Substitutions in a nanobody directed at a Bacillaceae STAS domain

The target was a STAS domain-containing protein from Bacillaceae, and the sequence used may represent only one domain of it. Its binding site combined helical surface with adjoining loops, offering hydrophobic side chains, several lysines and exposed backbone. The binder was a 117-residue nanobody. All structures and binding effects described here were computed, and none was measured.

Target sequence: MAQFQTDNKHKAFIITLGGFAATEKASTFVDDLKKEVSKINVKNYSLIVDSSDLRTFKPEILPVLEKSYALYMSLGFKKILMITPKRVTPRLQLKRIAKKVNFTGEFINSLQAGLELSR

Starting nanobody: DVQLVESGGGVVQPGGSLRLSCVASGYDVSDRLHGWYRQAPGKEREKVAHISISGRTYYADSAKGRFTISRDESKNTVYLQMNSLRPEDTAAYYCRAFDMDDFVFYWGQGTLVTVSS

Backbone model:
């Protein structure tokens, strides 16, 4: 359900997450992400993760969220920008876990804001 | 088999320096995100620094300007150079790697740093 886009004009690599809690197998997501990232020089790009449509995480998924933050931080992008979920509960879950793992990305409110910050 | 082995800890006076080493086995050090973490008695473990696959670095506020994370691919080792050490830097220091292929963390066993007069 995750989708990948590259915006060369703004130097942004965009991951769009589906509306469900992360039940998708992590290995498939990681393989697809590595394939798409290999097409660009990540040092010159921002990573934008659009989580606006995410739903509430079940407790057993929270360790997967921690590892997802580690993944984003390991890819070497110039910047990491997270679009916050529209729904209150997943927004609070994302921010709580980000604080616990010292996530270095910045939370933003829209894709347009992310694209402007990526220039 | 993946293994991380820390060394270089010890007792040092305030203002002194130490270099911690984390020797990786079972993978190339340039292929993974590595971090240094520390845990002081009675406190939660906290990140000190990390180095990404591309070589970009991060430092916690408590470490900025005093600590430097680096890696040496020829020795398959990640370093933490700690300068201007303070008593509050006293902690067990741990190396961590993230394996994005298997989606797991690996930890070393830690090395103890004591900063005292």
């Amino acid at each position: 359900m995750a989708q990948f886009q590259t915006d060369n004009k703004h130097k942004a690599f965009i991951i769009t997450l589906g509306g469900f809690a992360a039940t998708e197998k992590a290995s498939t997501f990681v393989d697809d992400l590595k394939k798409e990232v290999s097409k660009i020089n990540v040092k010159n790009y921002s990573l934008i993760v659009d989580s606006s449509d995410l739903r509430t995480f079940k407790p057993e998924i929270l360790p997967v969220l921690e590892k997802s933050y580690a993944l984003y931080m390991s890819l070497g992008f110039k910047k990491i920008l997270m679009i916050t979920p529209k729904r209150v509960t997943p927004r609070l879950q994302l921010k709580r876990i980000a604080k616990k793992v010292n996530f270095t990305g910045e939370f933003i409110n829209s894709l347009q804001a992310g694209l402007e910050l990526s220039r | 088999d993946v293994q991380l082995v820390e060394s270089g800890g010890g007792v040092v006076q305030p203002g002194g320096s130490l270099r911690l080493s984390c020797v990786a086995s079972g993978y190339d050090v340039s292929d993974r995100l590595h971090g240094w973490y520390r845990q002081a008695p009675g406190k939660e473990r906290e990140k000190v620094a990390h180095i990404s696959i591309s070589g970009r670095t991060y430092y916690a506020d408590s470490a900025k300007g005093r600590f430097t994370i680096s890696r040496d691919e020829s020795k398959n080792t990640v370093y933490l150079q700690m300068n201007s050490l303070r008593p509050e830097d006293t902690a067990a220091y741990y190396c961590r790697a993230f394996d994005m292929d298997d989606f797991v963390f690996y930890w070393g066993q830690g090395t103890l740093v004591t900063v005292s007069s």

Residues are numbered sequentially along each chain, without an antibody numbering scheme. In the starting model, the binder's CDR3 lay against target helix residues including V30, K34, K67, A70 and L71. CDR1 met target A70, M73 and S74, while CDR2 reached K43, M73 and loop residues G76, K78 and T104. In each round a script altered the template, meaning the best nanobody so far, and the variant was compared with it.

Round 1. With V104→E in CDR3, predicted affinity increased. Valine had only grazed target K67, whereas glutamate formed a salt bridge with it. An acid is a natural partner for lysine, although the gain could also have come from removing the valine. E104 entered the template.

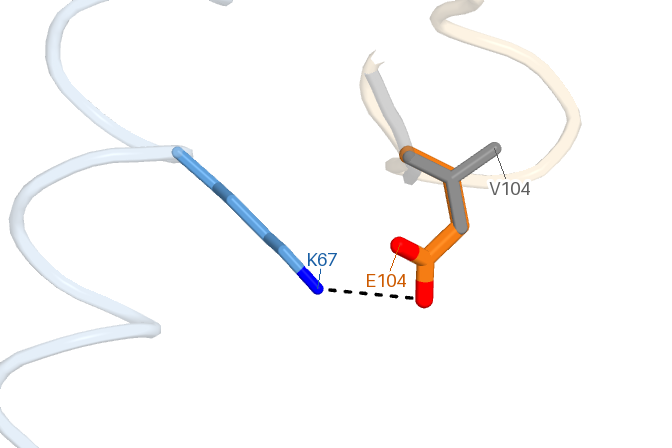
V104→E beside target K67, with the old side chain gray, the new one orange and target residues blue, as in all close-ups. In every panel, a dashed line is a polar contact in that particular model; only those that persist from model to model count as bonds in the text.

Round 2. The CDR3 variant F105→E was predicted to bind far worse and was discarded. Phenylalanine had rested on target K67 and A70, and without it no reliable pose emerged. The ring probably covered alanine and the hydrocarbon part of lysine, a surface poorly suited to a carboxylate despite the positive charge nearby.

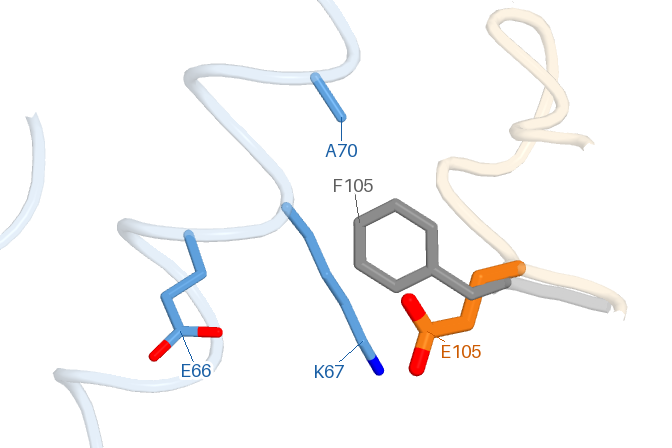
F105→E overlaid on the earlier pose, with target E66, K67 and A70.

Round 3. Together, F98→Y and M100→T in CDR3 came out far behind in the prediction, and neither was kept. F98 had packed against target K67, A70 and L71, and M100 against L71. The variant could not be placed with confidence. Both substitutions brought hydroxyl groups to a largely nonpolar patch, but their separate effects could not be resolved.

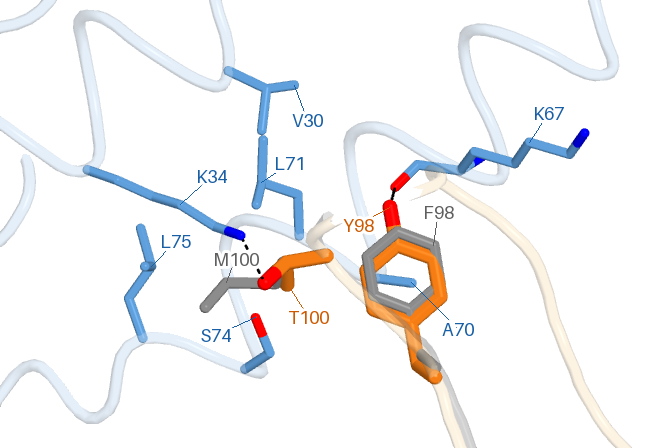
F98→Y and M100→T with target V30, K34, K67, A70, L71, S74 and L75.

Round 4. Predicted affinity decreased with R56→W in CDR2 and D101→Y in CDR3, so the template stood. Arginine had hydrogen-bonded to the backbone of target F77 and K78; tryptophan bonded to that of G76 and lay against G76 and K78. Tyrosine replaced a salt bridge to target K34 with simple packing. Binder K47 also lost a backbone bond to target V101. Either exchange of a charged residue for a ring may have been costly.

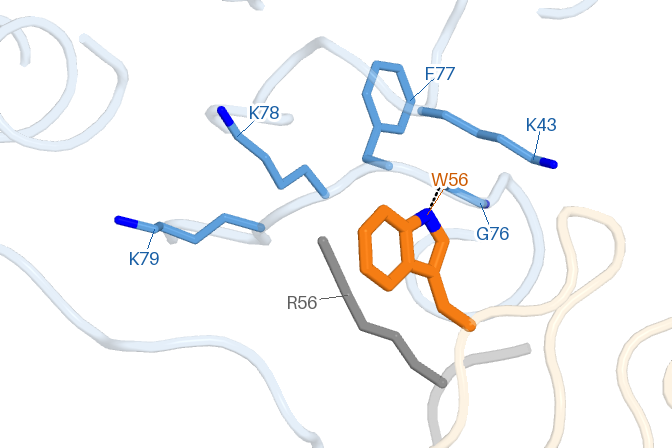
R56→W with target K43, G76, F77, K78 and K79.

Round 5. The CDR2 pair S52→A and S54→N was predicted to bind far better, and both were carried forward. Position 52 touched the target only lightly before and after. S54 had merely rested on target G76, whereas asparagine packed on K43 and G76, hydrogen-bonded to the backbone of L75 and G76, and bonded to K43 through its own backbone. Binder R56 gave up its bond to target K78. An amide suits exposed backbone, making N54 a plausible source of the gain, though it was not tested alone.

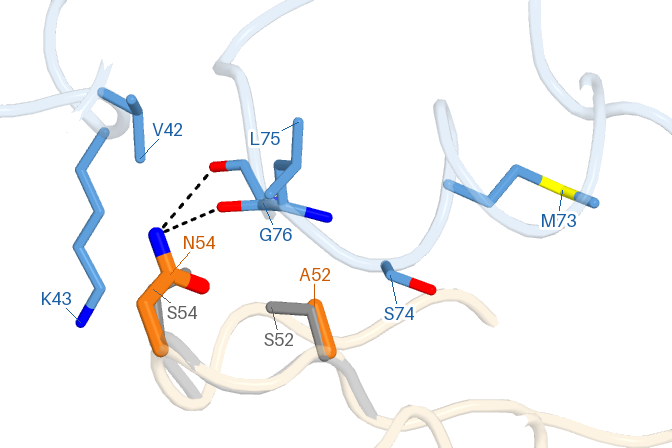
S54→N and S52→A, with the old binder overlaid on the new pose, near target V42, K43, M73, S74, L75 and G76.

Round 6. A52→V in CDR2 was predicted to be harmful, and alanine stayed. Where alanine had skimmed target residues M73 to G76, valine packed on M73. Binder H50 and F103 gained contacts, but L33 lost target A70 and S74, and K47 lost N102. The extra bulk may have shifted the nanobody off its better seating.

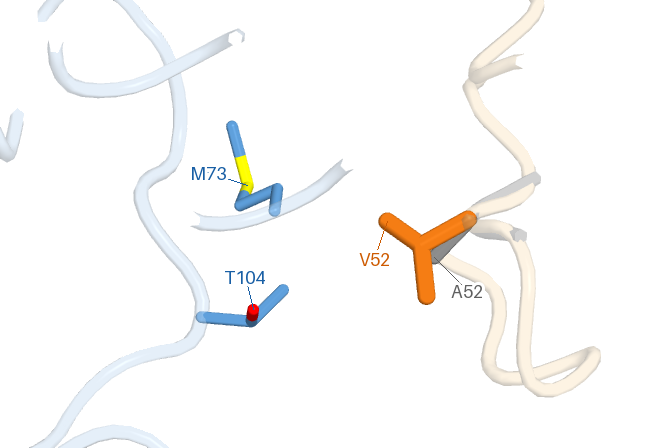
A52→V, with the old binder overlaid on the new pose, near target M73 and T104.

Round 7. Combining L33→D in CDR1 with F98→Y in CDR3 decreased predicted affinity sharply, and the pair was dropped. Leucine had covered target A70, M73 and S74, but aspartate reached only S74. Tyrosine retained A70 and L71 and exchanged packing on K67 for a hydrogen bond to its backbone. Binder Y58 also left target T104 for the backbone of F77. Lost hydrophobic cover was a likely cost, which could not be assigned to either substitution alone.

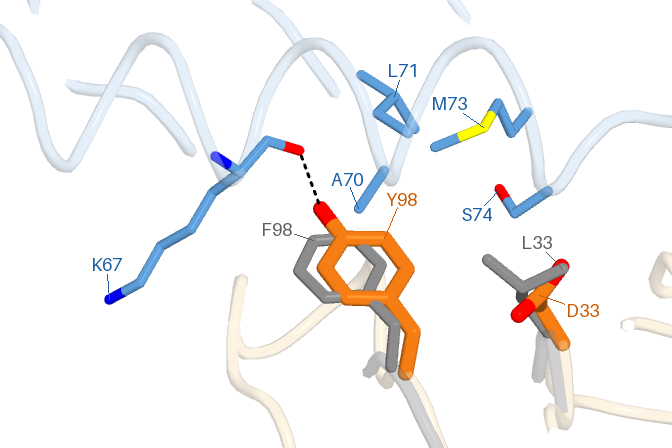
F98→Y and L33→D with target K67, A70, L71, M73 and S74.

Round 8. On its own, R56→W in CDR2 came out behind in the prediction and was not adopted. In this template, arginine hydrogen-bonded to the backbone of target K43 and G76 and packed on G76 and F77. Tryptophan only brushed K78, K79 and T104. A rigid ring with one donor presumably could not replace a flexible side chain with several.

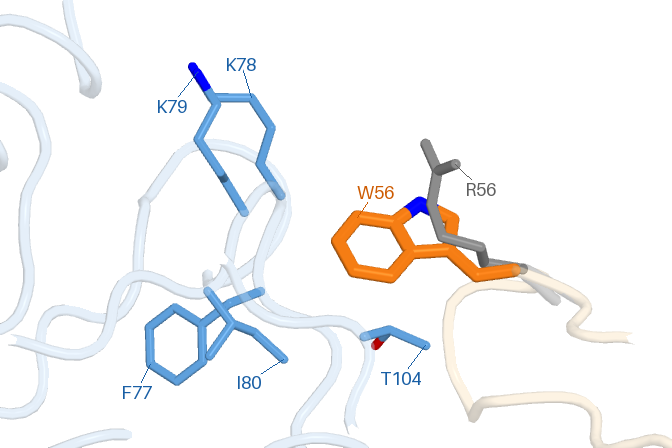
R56→W, with the old binder overlaid on the new pose, near target F77, K78, K79, I80 and T104.

Round 9. The nanobody carrying A52→Y and N54→E in CDR2 was predicted to bind worse, leaving the template unchanged. Tyrosine reached further than alanine, packing on target M73 and T104 and bonding to the backbone of N102. Glutamate, however, held none of asparagine's contacts with K43, L75 and G76, and binder L33 and H50 lost packing on target S74 and M73, respectively. Crowding at 52 or loss of the amide donor at 54 could have outweighed the new contacts.

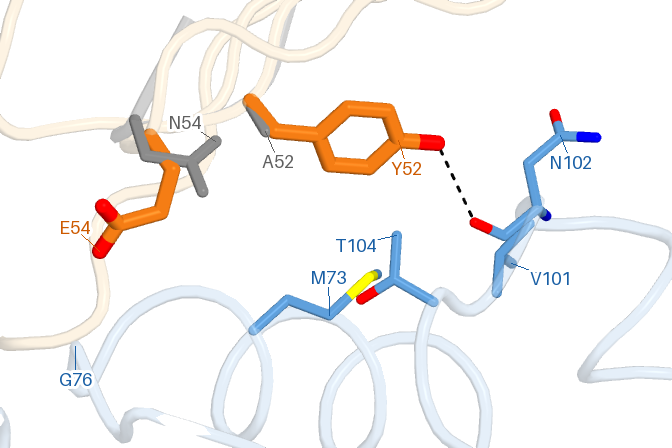
A52→Y and N54→E, with the old binder overlaid on the new pose, near target M73, G76, V101, N102 and T104.

Round 10. Predicted affinity fell steeply with I53→Y and Y58→T in CDR2, and both were rejected. Isoleucine had packed on target S74 and shared a backbone-to-backbone hydrogen bond with it. Y53 instead bonded to the backbone of L75 and packed on S74 and L75. T58 still met target T104, as tyrosine had, while binder L33 lost M73. These modest changes did not readily explain so large a decline.

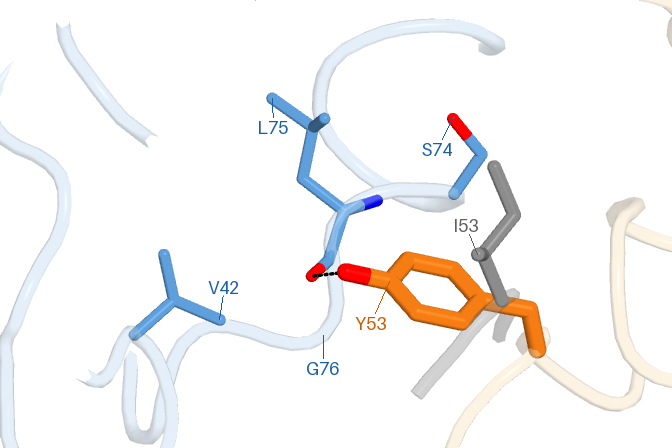
I53→Y with target V42, S74, L75 and G76.

Round 11. Y58→S alone, in CDR2, was predicted to be very harmful, so tyrosine remained. The ring had packed on target T104, whereas serine scarcely reached T104 or N102. Binder K47 and H50 gained contacts in that region, but L33, N54 and M100 lost target S74, G76 and K34, respectively. A large side chain at 58 apparently helped to position the whole interface, which would also fit round 10.

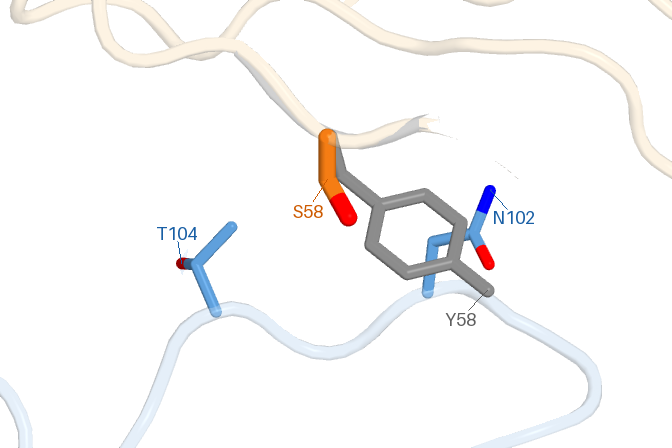
Y58→S, with the old binder overlaid on the new pose, near target N102 and T104.

Round 12. The CDR2 substitution R56→I came out far behind in the prediction and was set aside. Arginine's bonds to the backbone of target K43 and G76 disappeared, and isoleucine found no lasting contact. Binder L33, Y58 and M100 lost packing as well. Isoleucine is shorter and has no side-chain donor, which probably left this loop of the target unanchored.

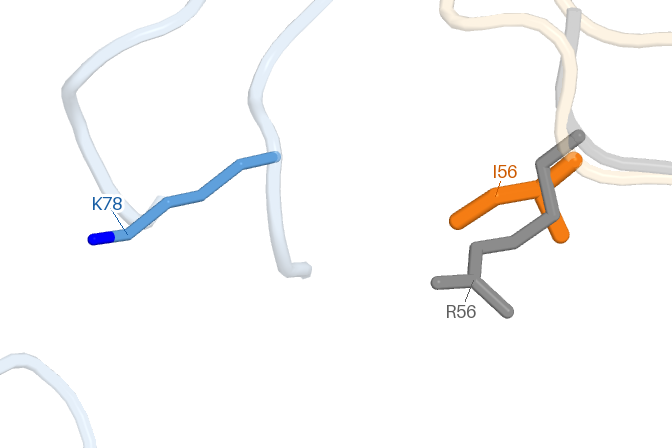
R56→I, with the old binder overlaid on the new pose, near target K78.

Round 13. With F98→L in CDR3, the nanobody was predicted to bind much worse, and phenylalanine was retained. Leucine preserved packing on target A70 and L71 but lost K67, while binder L33 lost target M73. Hydrophobicity alone seemed insufficient; the breadth of the ring was probably needed to span all three helix residues.

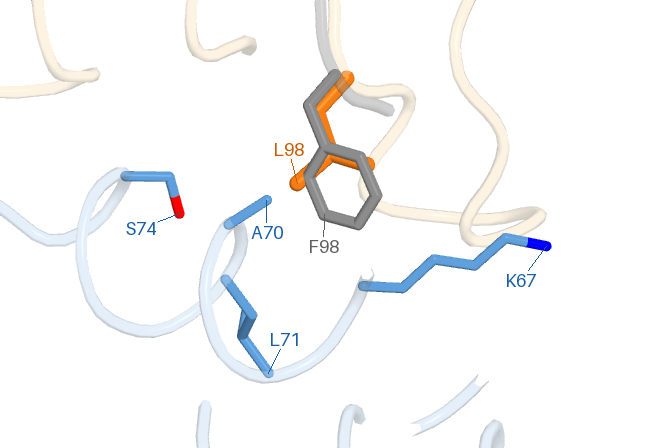
F98→L with target K67, A70, L71 and S74.

Round 14. E104→L in CDR3 was predicted to be harmless but brought no clear gain, so the template kept glutamate. The salt bridge with target K67 gave way to a glancing contact. The charge pair therefore appeared dispensable. Round 1 may have reflected relief from the β-branched valine, though the contacts did not establish this.

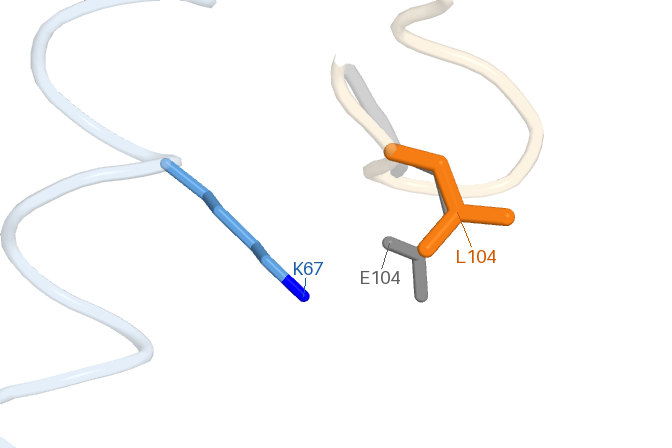
E104→L beside target K67.

Round 15. A52→H in CDR2 together with F98→M in CDR3 decreased predicted affinity greatly, and neither was carried forward. Alanine had sat lightly against target M73 to G76, and phenylalanine had spanned K67, A70 and L71. No dependable pose was found for the variant, so added bulk at 52 and loss of the ring at 98 both remained possible causes.

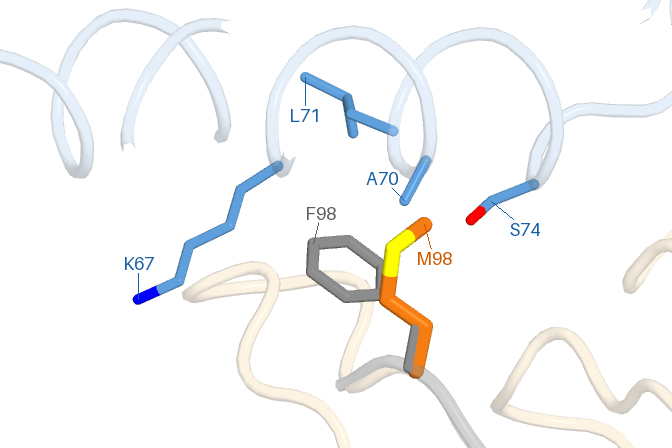
F98→M overlaid on the earlier pose, with target K67, A70, L71 and S74.

Round 16. The combination of N54→W in CDR2 and F103→L in CDR3 came out far behind in the prediction and was abandoned. Tryptophan packed on target V42 and G76 and kept the bond to the L75 backbone, but lost asparagine's bonds to K43 and G76. Leucine retained packing on target V30 and a bond from its own backbone to K67, yet no longer packed on K67 or L71. Both positions lost contacts, and either might have driven the decline.

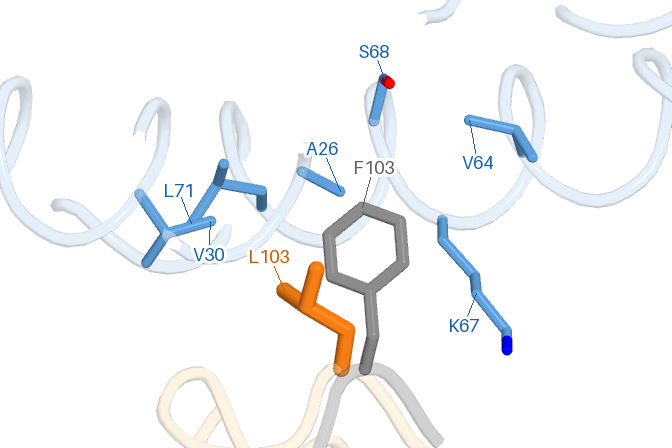
F103→L with target A26, V30, V64, K67, S68 and L71.

Round 17. Tested alone, F98→M in CDR3 was predicted to bind far worse, and the template again stood. With the ring gone from target K67, A70 and L71, the model yielded no trustworthy pose. This substitution was thus sufficient to account for round 15. Like leucine, flexible methionine seemed a poor stand-in for a flat aromatic surface.

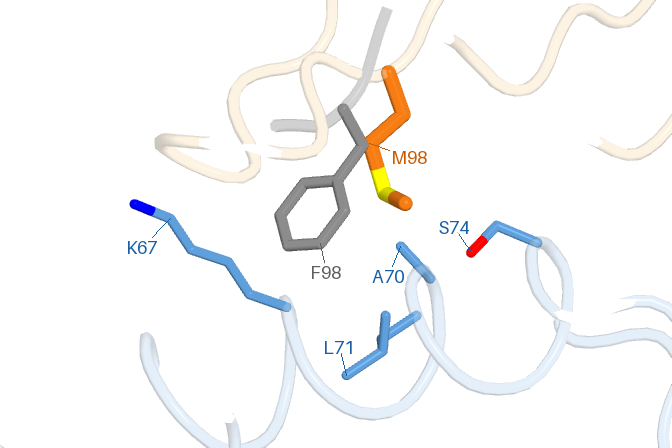
F98→M with target K67, A70, L71 and S74.

Round 18. H34→I in CDR1 with R56→Y in CDR2 was predicted to be strongly harmful, and both were discarded. Binder position 34 made no persistent target contact in either form. Tyrosine lost arginine's hold on target K43, G76 and F77 and only grazed K78. This agreed with the other replacements of R56, although an effect of I34 within the nanobody could not be excluded.

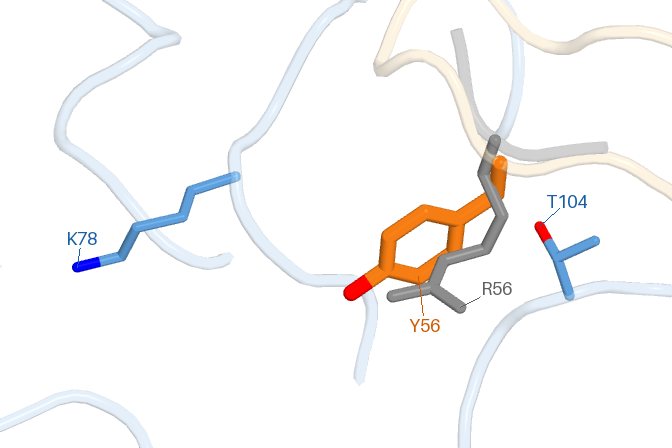
R56→Y, with the old binder overlaid on the new pose, near target K78 and T104.

Round 19. Predicted affinity increased with D99→S in CDR3, and serine joined the template. Neither residue made a sustained contact with the target, so direct interactions did not explain the gain. Removing a charge between binder F98 and M100 may have favored a better loop conformation.

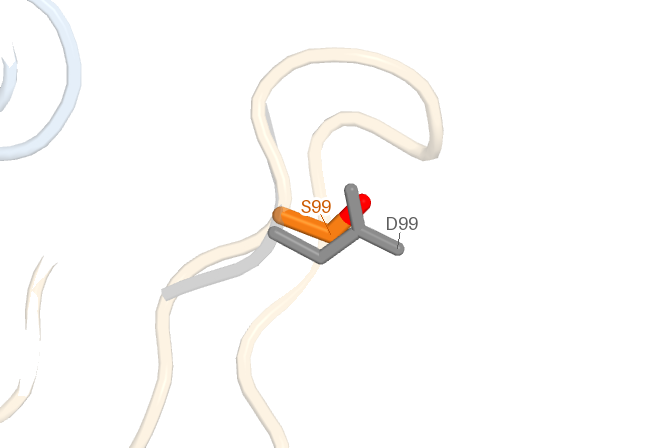
D99→S, with no target residue close enough to be drawn.

The round 19 nanobody was the best overall. It carried S52→A, S54→N, D99→S and V104→E, had a confidently modelled interface, and was predicted to bind far better than the starting design.

Final nanobody: DVQLVESGGGVVQPGGSLRLSCVASGYDVSDRLHGWYRQAPGKEREKVAHIAINGRTYYADSAKGRFTISRDESKNTVYLQMNSLRPEDTAAYYCRAFSMDDFEFYWGQGTLVTVSS

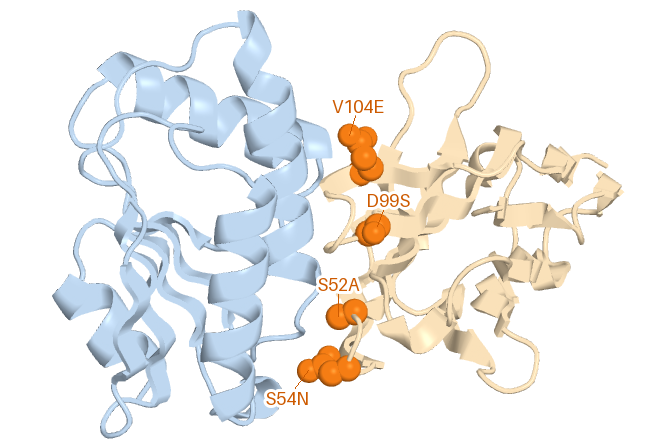
The final complex, with the target pale blue, the binder pale orange and side chains that differ from the start as orange spheres.

On the target's helical face, the predictions favored broad hydrophobic cover. Binder F98 spanned target K67, A70 and L71, and F105 covered K67 and A70. Leucine or methionine at 98 and glutamate at 105 were each very harmful in the prediction. Binder L33, M100 and F103 extended this cover, and D101 paired with target K34, although these four were varied only in combinations.

At the target's loops, the predictions favored hydrogen-bond donors that could reach backbone: R56 for target K43 and G76, and probably N54 for L75 and G76. They also favored a large residue, tyrosine, at binder 58 against target T104, and a small one at 52. Away from these anchors, serine was preferred to aspartate at 99, and either glutamate or leucine served at 104. The changes to avoid, on this computed evidence, were shrinking the interface rings, adding bulk at 52, and replacing R56 with a hydrophobic or aromatic side chain.